The target is an SseB protein N-terminal domain-containing protein from the PVC group.

Target sequence: MLSSLLEKITGKDDLERVACKEDPQKLNVYLQTRRLLFPKRPRRMLDANEFTQEELLALLEEDARELASDERELWILDVDGQKRLPAFSSEKKLQTFAARVSQDLNKVFGAGYVEVLMSDVVQGADVDFIDLNLFSERSWEIGVR

Starting minibinder sequence: HRGREVYWNINFVPLESSPPKIIVYALYEDDDGEERVKRVEFNASDDLADIARKLMDLKEELQ

In silico complex, binder last:
Amino acid sequence: MLSSLLEKITGKDDLERVACKEDPQKLNVYLQTRRLLFPKRPRRMLDANEFTQEELLALLEEDARELASDERELWILDVDGQKRLPAFSSEKKLQTFAARVSQDLNKVFGAGYVEVLMSDVVQGADVDFIDLNLFSERSWEIGVR
Amino acid sequence: HRGREVYWNINFVPLESSPPKIIVYALYEDDDGEERVKRVEFNASDDLADIARKLMDLKEELQ
């Protein structure tokens, strides 16, 4: 009973349970075949007083079309000259990151995310590391190069 | 009259196994002048006109 409650409290999903058990090399191999959530670059905040309801509707319709068109930029962080890409095993973990960034940065949130195979990202992105489940209780650093 | 400033950060979140979501963070100042964030969530399959109306209502609530 207590261990079951701790599992619910910790919020570890199936991917995280694998990450806890595997060494870094095996984890990297496992993740290459998994789809992860990658946040897009944060958008600027919208001043609500500058929009009518009709203008807001038009903006929502445009954003819906942009999502369908796959026009996006992944959020790559520059940390001491290292290019790091946040990645998430679930929407819940992404939401934890988004909430922390809002509180810490005071102004900006992730604009959205894409779900992509990690191998496709590694093949196409110029990053040094992927940070799995950043700002959650447990996170993992995955070397790309 | 326009009230206190409210800002929206609107995120369309695609999900493979469920309907897409729209997650909105509303940044505002409360009555004590403290910066606050309120999170609201919609299904992107909902009528976008209803979502726009609800966001305008949220703005007025926070002002």

None of these binders has been made or tested, so all structures and binding effects are computed predictions.

If the binder undergoes Val13 to Ile and Leu15 to Trp, its complex with the target is predicted to form about as readily. Val13, in the first strand, and Leu15, in the following loop, both rest against target Tyr113. Ile13 only grazes target Val114 and Glu115, while Trp15 reaches target Val116. The new packing may offset the old, and the starting design remains the reference, the best so far, on which the next mutant is built.

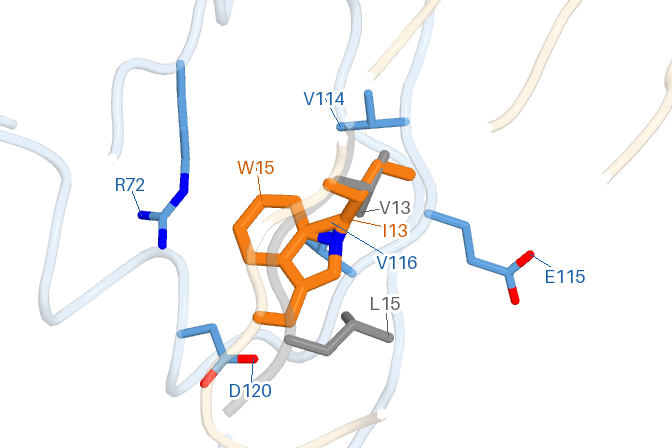
Leu15 to Trp and Val13 to Ile near target Val114, Glu115 and Val116, with the old binder overlaid on the new pose, old side chains gray, new ones orange and target residues blue. These views use one predicted model apiece and draw its polar contacts as dashes; some don't hold up in repeat predictions, and the text doesn't count them.

Swapping in Val6 to Met, Glu16 to Arg and Arg39 to His is expected to leave an about equally good binder. Met6 keeps the backbone hydrogen bond to target Ala48, which needs no particular side chain, and position 39 has no steady contact either way. Arg16 gives up a salt bridge to target Arg35, suggesting that this pair is dispensable here.

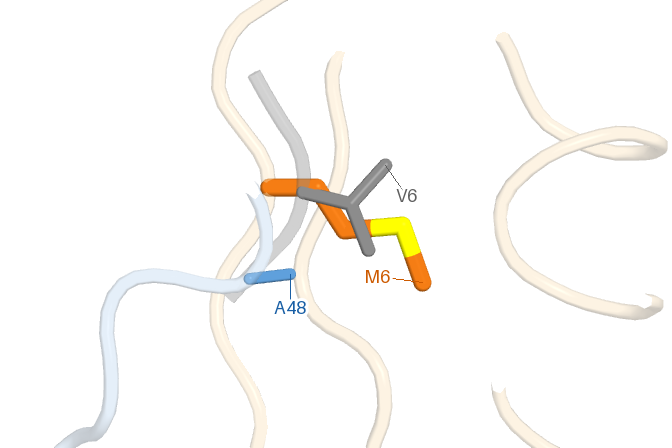
Val6 to Met beside target Ala48, with the old binder overlaid on the new pose.

Trp8 to Phe, Leu15 to Gly and Arg53 to Lys, when placed in the reference, shift predicted binding unfavorably. Phe8 retains the first strand's backbone bond to target Leu46, but its smaller ring meets target Phe51 instead of Leu56. Gly15 loses target Tyr113, while Lys53 still lies against target Gln53. Reduced hydrophobic packing is a plausible cause, though no single replacement can be blamed.

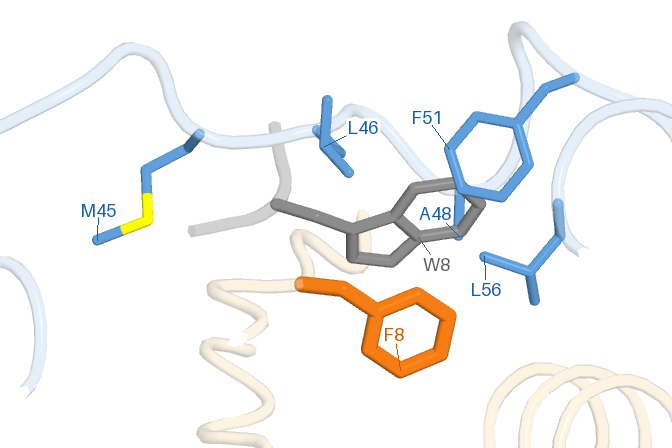
Trp8 to Phe among target Leu46, Ala48, Phe51 and Leu56.

In the next mutant, Lys21 to Met, Ile51 to Arg and Ala52 to Leu render the modelled binder far less sticky toward the target. No reliable pose emerges. In the reference, Lys21 has no steady contact, whereas helix residue Ile51 meets target Leu60 and Ala52 fits against target Leu56 and Leu57. Adding charge and bulk probably disrupts this close, nonpolar fit.

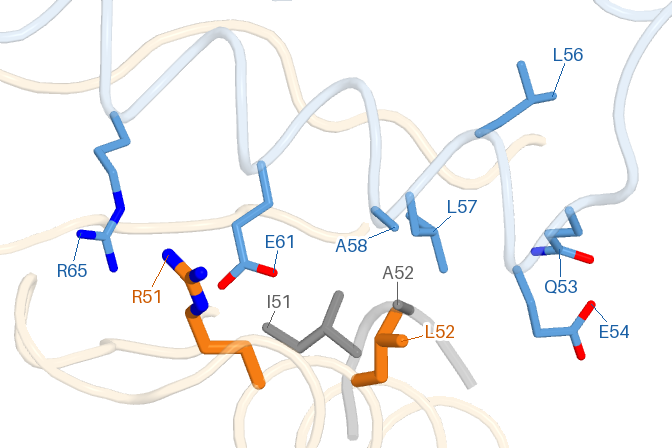
Ala52 to Leu and Ile51 to Arg near target Gln53, Leu56, Leu57 and Glu61.

For the mutant with Arg2 to Glu, Leu15 to Met and Ile23 to Val, the interface is predicted to bind much as before. Glu2 loses the hydrogen bond to the backbone of target Asn49, Met15 loses target Tyr113, and position 23 stays out of contact. Neither loop contact appears essential.

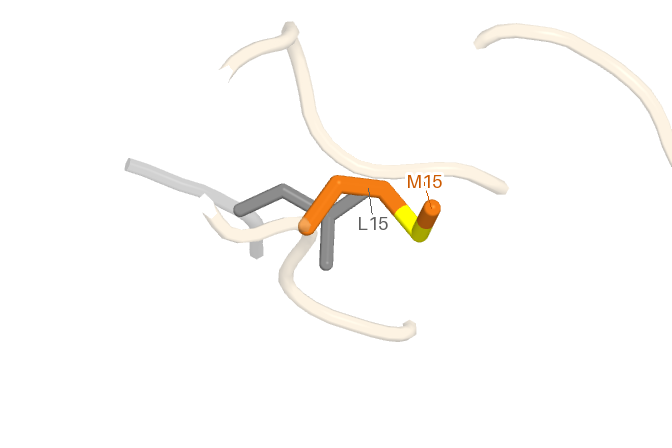
Leu15 to Met, with the old binder overlaid on the new pose and no target residue close enough to draw.

If the binder takes Val13 to Ser, Glu16 to Asp and Arg39 to Tyr, the complex is expected to form about as readily. Ser13 only brushes target Tyr113, the shorter Asp16 preserves the salt bridge to target Arg35, and Tyr39 finds no steady partner. Position 13 seems able to do without a hydrophobic side chain.

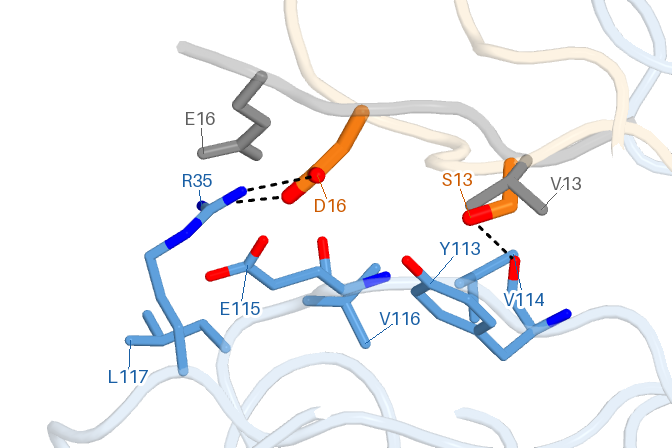
Glu16 to Asp and Val13 to Ser near target Arg35, Tyr113 and Glu115, with the old binder overlaid on the new pose.

Swapping in Phe12 to Val, Glu16 to Lys and Glu35 to Phe leaves a weaker predicted binder. Its placement is uncertain. In the reference, Phe12 reaches from the first strand across target helix residues Leu60, Asp63, Ala64 and Leu67, a patch valine is probably too small to cover. Since Glu35 has no steady contact and a positive charge at 16 was tolerated earlier, the lost ring is the likeliest cause.

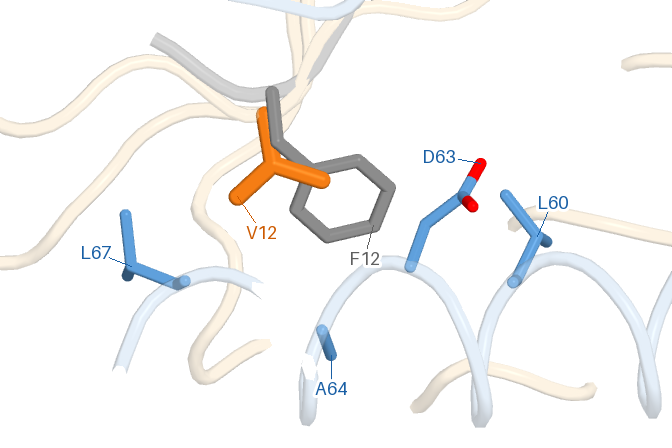
Phe12 to Val beside target Leu60, Asp63, Ala64 and Leu67.

Leu48 to Phe, Lys59 to Tyr and Gln63 to Thr, placed in the reference, shift computed binding very unfavorably. The mutant has no dependable pose. In the reference, helix residue Leu48 meets target Leu60 and Glu61, Lys59 meets target Ala48, and the terminal Gln63 hydrogen-bonds to target Asn49. Aromatic bulk may unseat the helix, but the effects cannot be separated.

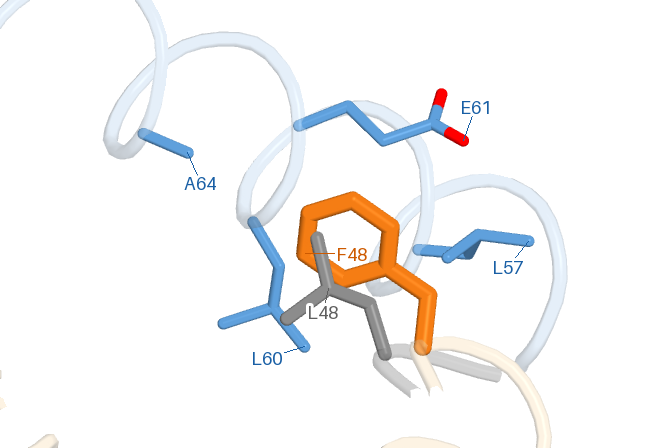
Leu48 to Phe, overlaid on the earlier pose, near target Leu57, Leu60, Glu61 and Ala64.

Together, Glu5 to Arg and Pro14 to Glu are predicted to make the binder stickier toward the target. Arg5 only skims target Asp47 and Asn49. Glu14 keeps contact with target Leu67 and adds a salt bridge to target Lys40 and backbone hydrogen bonds to target Tyr113 and Glu115. Binder Phe12 and Glu16 gain backbone bonds to the same stretch. Proline lacks an amide hydrogen, so replacing it plausibly lets the first strand pair with the target's strand. This mutant becomes the reference.

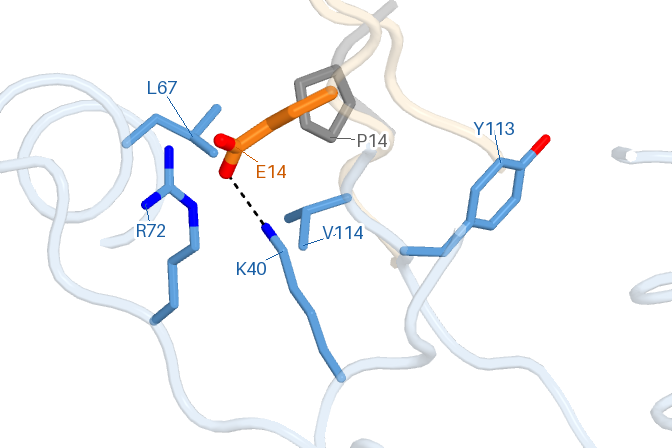
Pro14 to Glu among target Lys40, Leu67, Tyr113 and Val114.

For the mutant with Ile51 to Phe, Ala52 to Gly and Lys59 to Tyr, the modelled interface binds far worse. No pose is trustworthy. All these sites lie in the binder's helix, where Ile51 and Ala52 normally face the target's leucines. Glycine removes a packing methyl group and tends to loosen helices, and the new rings may fit poorly.

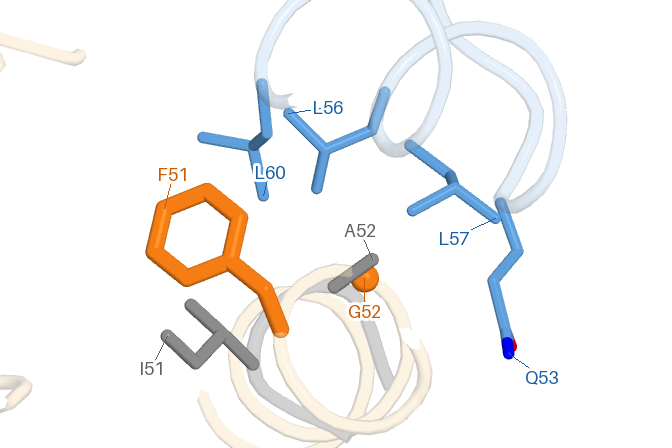
Ala52 to Gly and Ile51 to Phe, overlaid on the earlier pose, near target Leu56, Leu57 and Leu60.

If the binder undergoes Gly3 to Asn, Phe12 to Trp and Glu14 to Pro, the complex is predicted to form about as readily. Asn3 makes no steady contact, and Trp12 covers target Asp63, Ala64 and Leu67 as Phe12 does. The backbone bonds to target Tyr113 and Glu115 and the bridge to target Lys40 disappear. Meanwhile, binder Tyr25 gains a hydrogen bond to target Gln95, and binder Arg39 a salt bridge to target Glu91. These gains or the larger ring may compensate. The reference keeps Glu14.

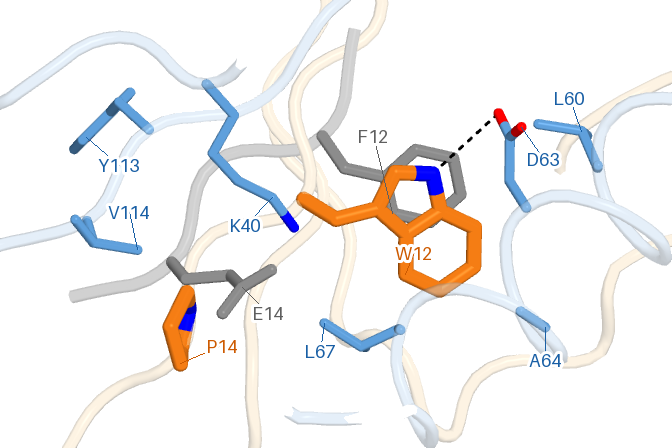
Phe12 to Trp and Glu14 to Pro near target Lys40, Asp63, Leu67 and Tyr113.

Swapping in Phe12 to Tyr, Leu48 to Met and Leu55 to Tyr is expected to leave a far weaker binder. It cannot be placed with confidence. In the reference, helix residues Leu48 and Leu55 meet target Leu60 and Leu56, respectively. Reshaping both may spoil the fit between the helices, although the added hydroxyl at 12 could also contribute.

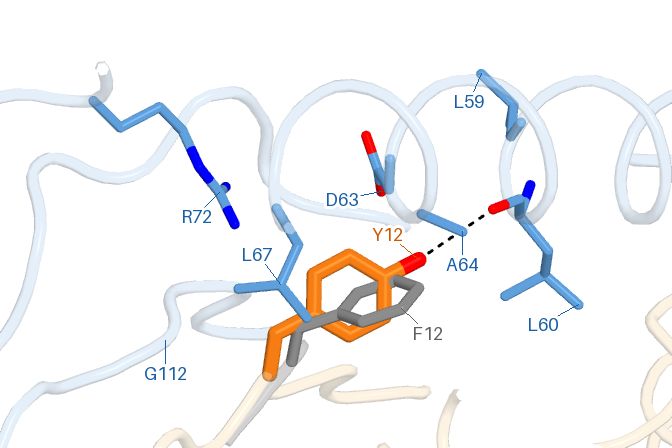
Phe12 to Tyr among target Leu60, Asp63, Ala64 and Leu67.

Arg5 to Glu, Glu16 to Leu and Leu55 to Lys, when placed in the reference, shift predicted binding sharply for the worse. The pose is unresolved. The starting design already has Glu5, and an earlier mutant tolerates losing the bridge from Glu16 to target Arg35. Suspicion therefore falls mainly on Lys55, which would bring a charge against target Leu56.

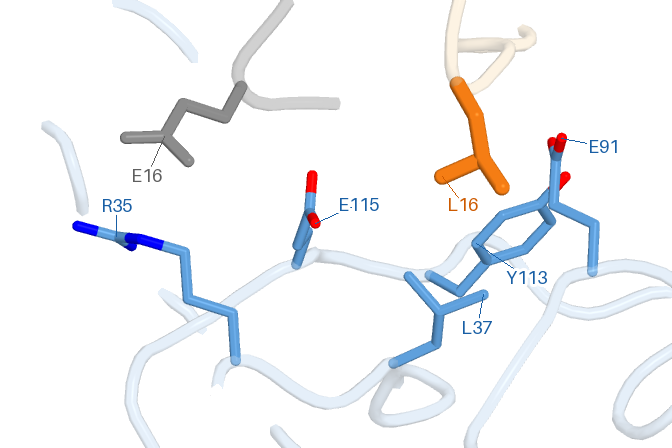
Glu16 to Leu, overlaid on the earlier pose, near target Arg35, Tyr113 and Glu115.

In combination, Leu48 to Met, Ala52 to Leu and Arg53 to Phe make the modelled binder much less sticky. No convincing pose is found. The original helix residues lie along the target helix from Gln53 to Glu61. Both mutants carrying Leu52 fare badly, which suggests little room beside target Leu56 and Leu57, though neither isolates that replacement.

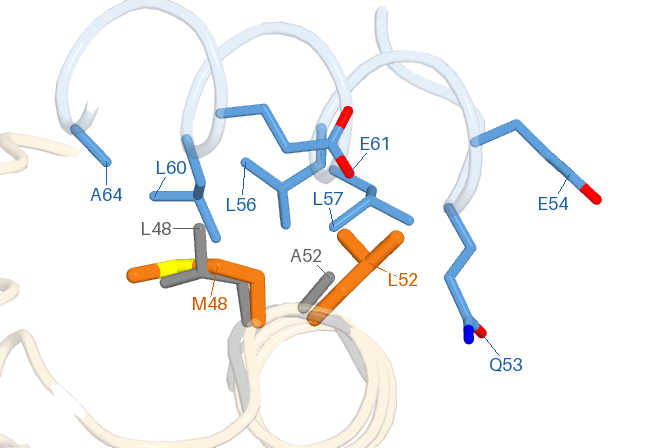
Ala52 to Leu and Leu48 to Met, overlaid on the earlier pose, near target Leu56, Leu57, Leu60 and Glu61.

For the mutant with Arg5 to Met, Asn11 to Trp and Ile51 to Trp, the interface is predicted to bind better. Asn11 lies along target Gly110 to Gly112, whereas Trp11 spreads over target Pro39, Leu94, Ala98, Ala111 and Tyr113. Met5 rests against target Asn49, and Trp51 leaves target Leu60 without finding another steady partner. The binder shifts: its Val6 loses the backbone bond to target Ala48, while its Tyr7 and Trp8 reach target Gln103 and Val108. Burial of Trp11 may drive the gain, but the whole interface has moved. All three replacements enter the reference.

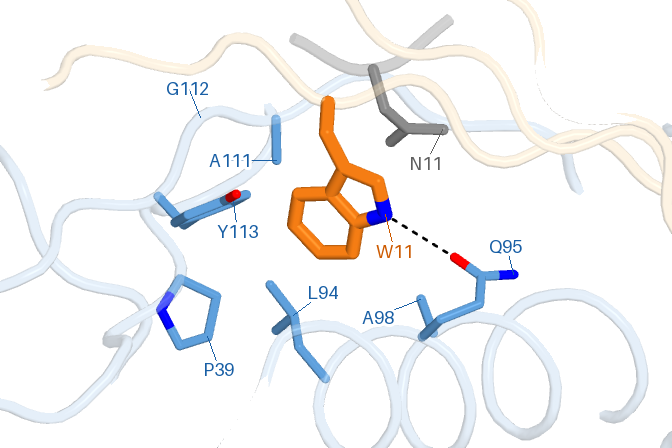
Asn11 to Trp among target Pro39, Leu94, Ala98, Ala111 and Tyr113.

If this reference takes Ala52 to Gly, Arg53 to Met and Gln63 to Met, the complex is expected to form far less readily. Its geometry is uncertain. Gln63 has no steady contact in the reference, while Ala52 still meets target Leu56 and Leu57, and Arg53 meets target Gln53. Glycine and leucine at 52 both accompany large losses, consistent with a site that suits alanine's size.

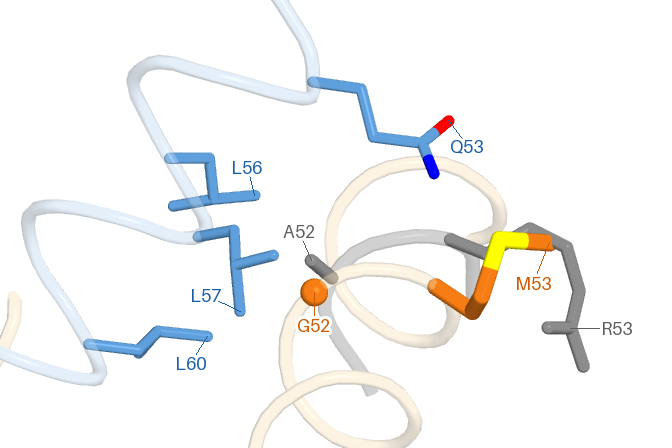
Ala52 to Gly and Arg53 to Met, overlaid on the earlier pose, near target Gln53, Leu56 and Leu57.

Swapping in Val6 to Asn, Ile10 to Thr and Val13 to Trp leaves a much weaker predicted binder. These first-strand replacements yield no reliable pose. In the reference, Ile10 nestles against target Leu59 and Leu60 and forms backbone bonds with target Phe109 and Ala111, so a smaller, polar threonine may loosen an anchor. Val6 only grazes target Ala48, but Trp13 could also crowd target Tyr113.

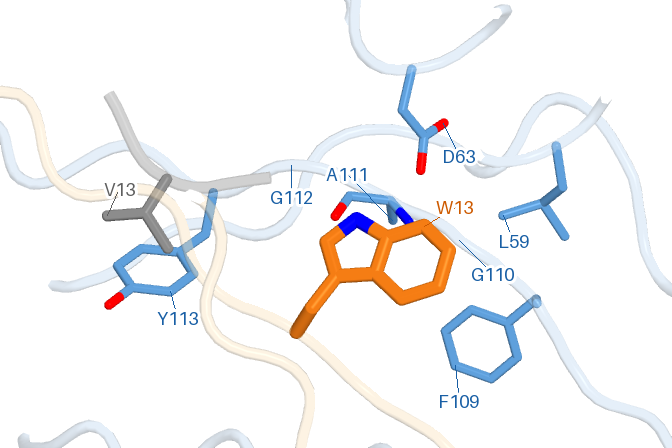
Val13 to Trp, overlaid on the earlier pose, with target Phe109, Ala111, Gly112 and Tyr113.

Ile10 to Thr, Arg39 to Glu and Met56 to Phe, placed in the reference, shift computed binding very unfavorably. The binder moves, and Thr10 holds none of isoleucine's contacts. Glu39, in the third strand, loses the salt bridge to target Glu91, whose charge it now shares. In the helix, Phe56 keeps target Thr52 and Gln53 but loses target Phe51 and Leu56. Each loss could matter, although Thr10 is common to this mutant and the previous one.

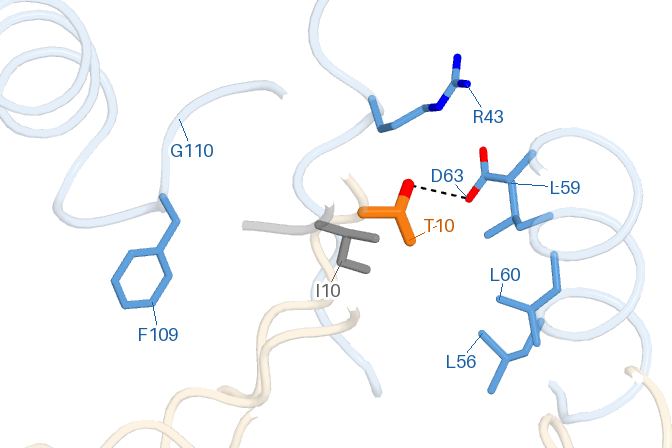
Ile10 to Thr with target Leu59, Leu60, Phe109 and Gly110.

Together, Trp11 to Asn, Phe12 to Trp and Ala49 to Glu are predicted to render the binder stickier toward the target. Trp12 covers target Leu60, Asp63, Ala64 and Leu67, hydrogen-bonds to that aspartate, and pairs its backbone with target Tyr113. Asn11 keeps only target Ala111, and Glu49 lies against target Leu57 as alanine does. The pose shifts again, restoring binder Val6 to target Ala48 and binder Tyr7 to target Met45. An indole offers both a broad face and a hydrogen-bond donor, which may explain the gain. Its earlier appearance alongside Pro14 was neutral, however, so any benefit may depend on its neighbors. These replacements are kept.

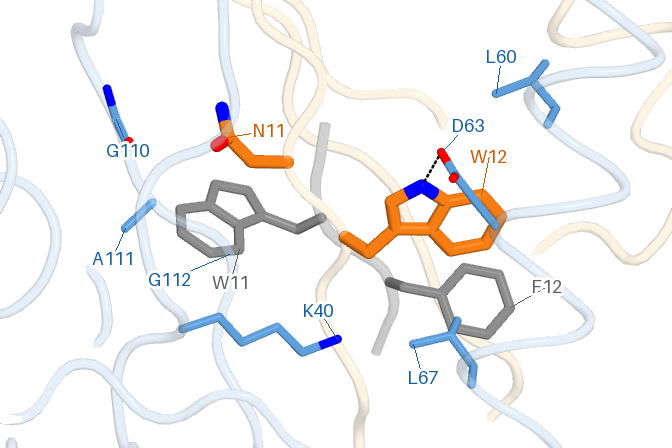
Phe12 to Trp and Trp11 to Asn near target Leu60, Asp63, Leu67 and Ala111.

This last mutant is the best design overall, with a confidently modelled interface and far better predicted binding than the start. Its net replacements are Glu5 to Met, Phe12 to Trp, Pro14 to Glu, Ala49 to Glu and Ile51 to Trp.

Final sequence: HRGRMVYWNINWVELESSPPKIIVYALYEDDDGEERVKRVEFNASDDLEDWARKLMDLKEELQ

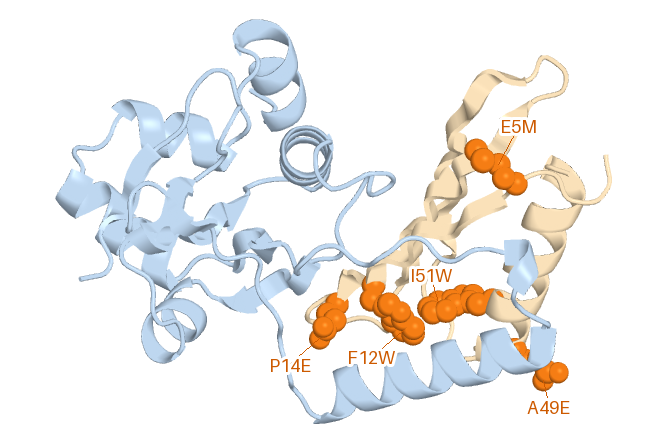
The whole final complex, with the target pale blue, the binder pale orange and side chains that differ from the start as orange spheres.

The predictions favor a binder whose first strand pairs with the target's backbone at both ends: positions 6 and 8 with target Ala48 and Leu46, and positions 12 and 14 with target Tyr113 and Glu115. Along that strand, they favor Trp8 reaching target Leu56, a large ring at 12 (Phe or Trp) over the target helix from Leu60 to Leu67, and Glu14, which supplies both a backbone amide hydrogen and a partner for target Lys40. Ile10 is worth keeping, although its contacts vary with the pose. Nearby, binder Tyr25, Leu27 and Val37 give target Phe109 a hydrophobic surface.

On the binder's helix, the predictions favor a closely fitted nonpolar face of Leu48, Ala52, Leu55 and Met56 against target Leu56, Leu57 and Leu60. Every mutant that alters one of these binder residues is predicted to bind far worse. Binder positions 2, 5, 13, 15 and 16 appear more forgiving, and position 51 accepts a tryptophan that makes no steady target contact.

The choices to avoid in the binder are glycine or leucine at 52, a charge at 51 or 55, aromatic rings at 48, 55, 56 or 59, threonine at 10 and a small side chain at 12. Because every mutant combines replacements, each of these preferences is an inference from grouped changes.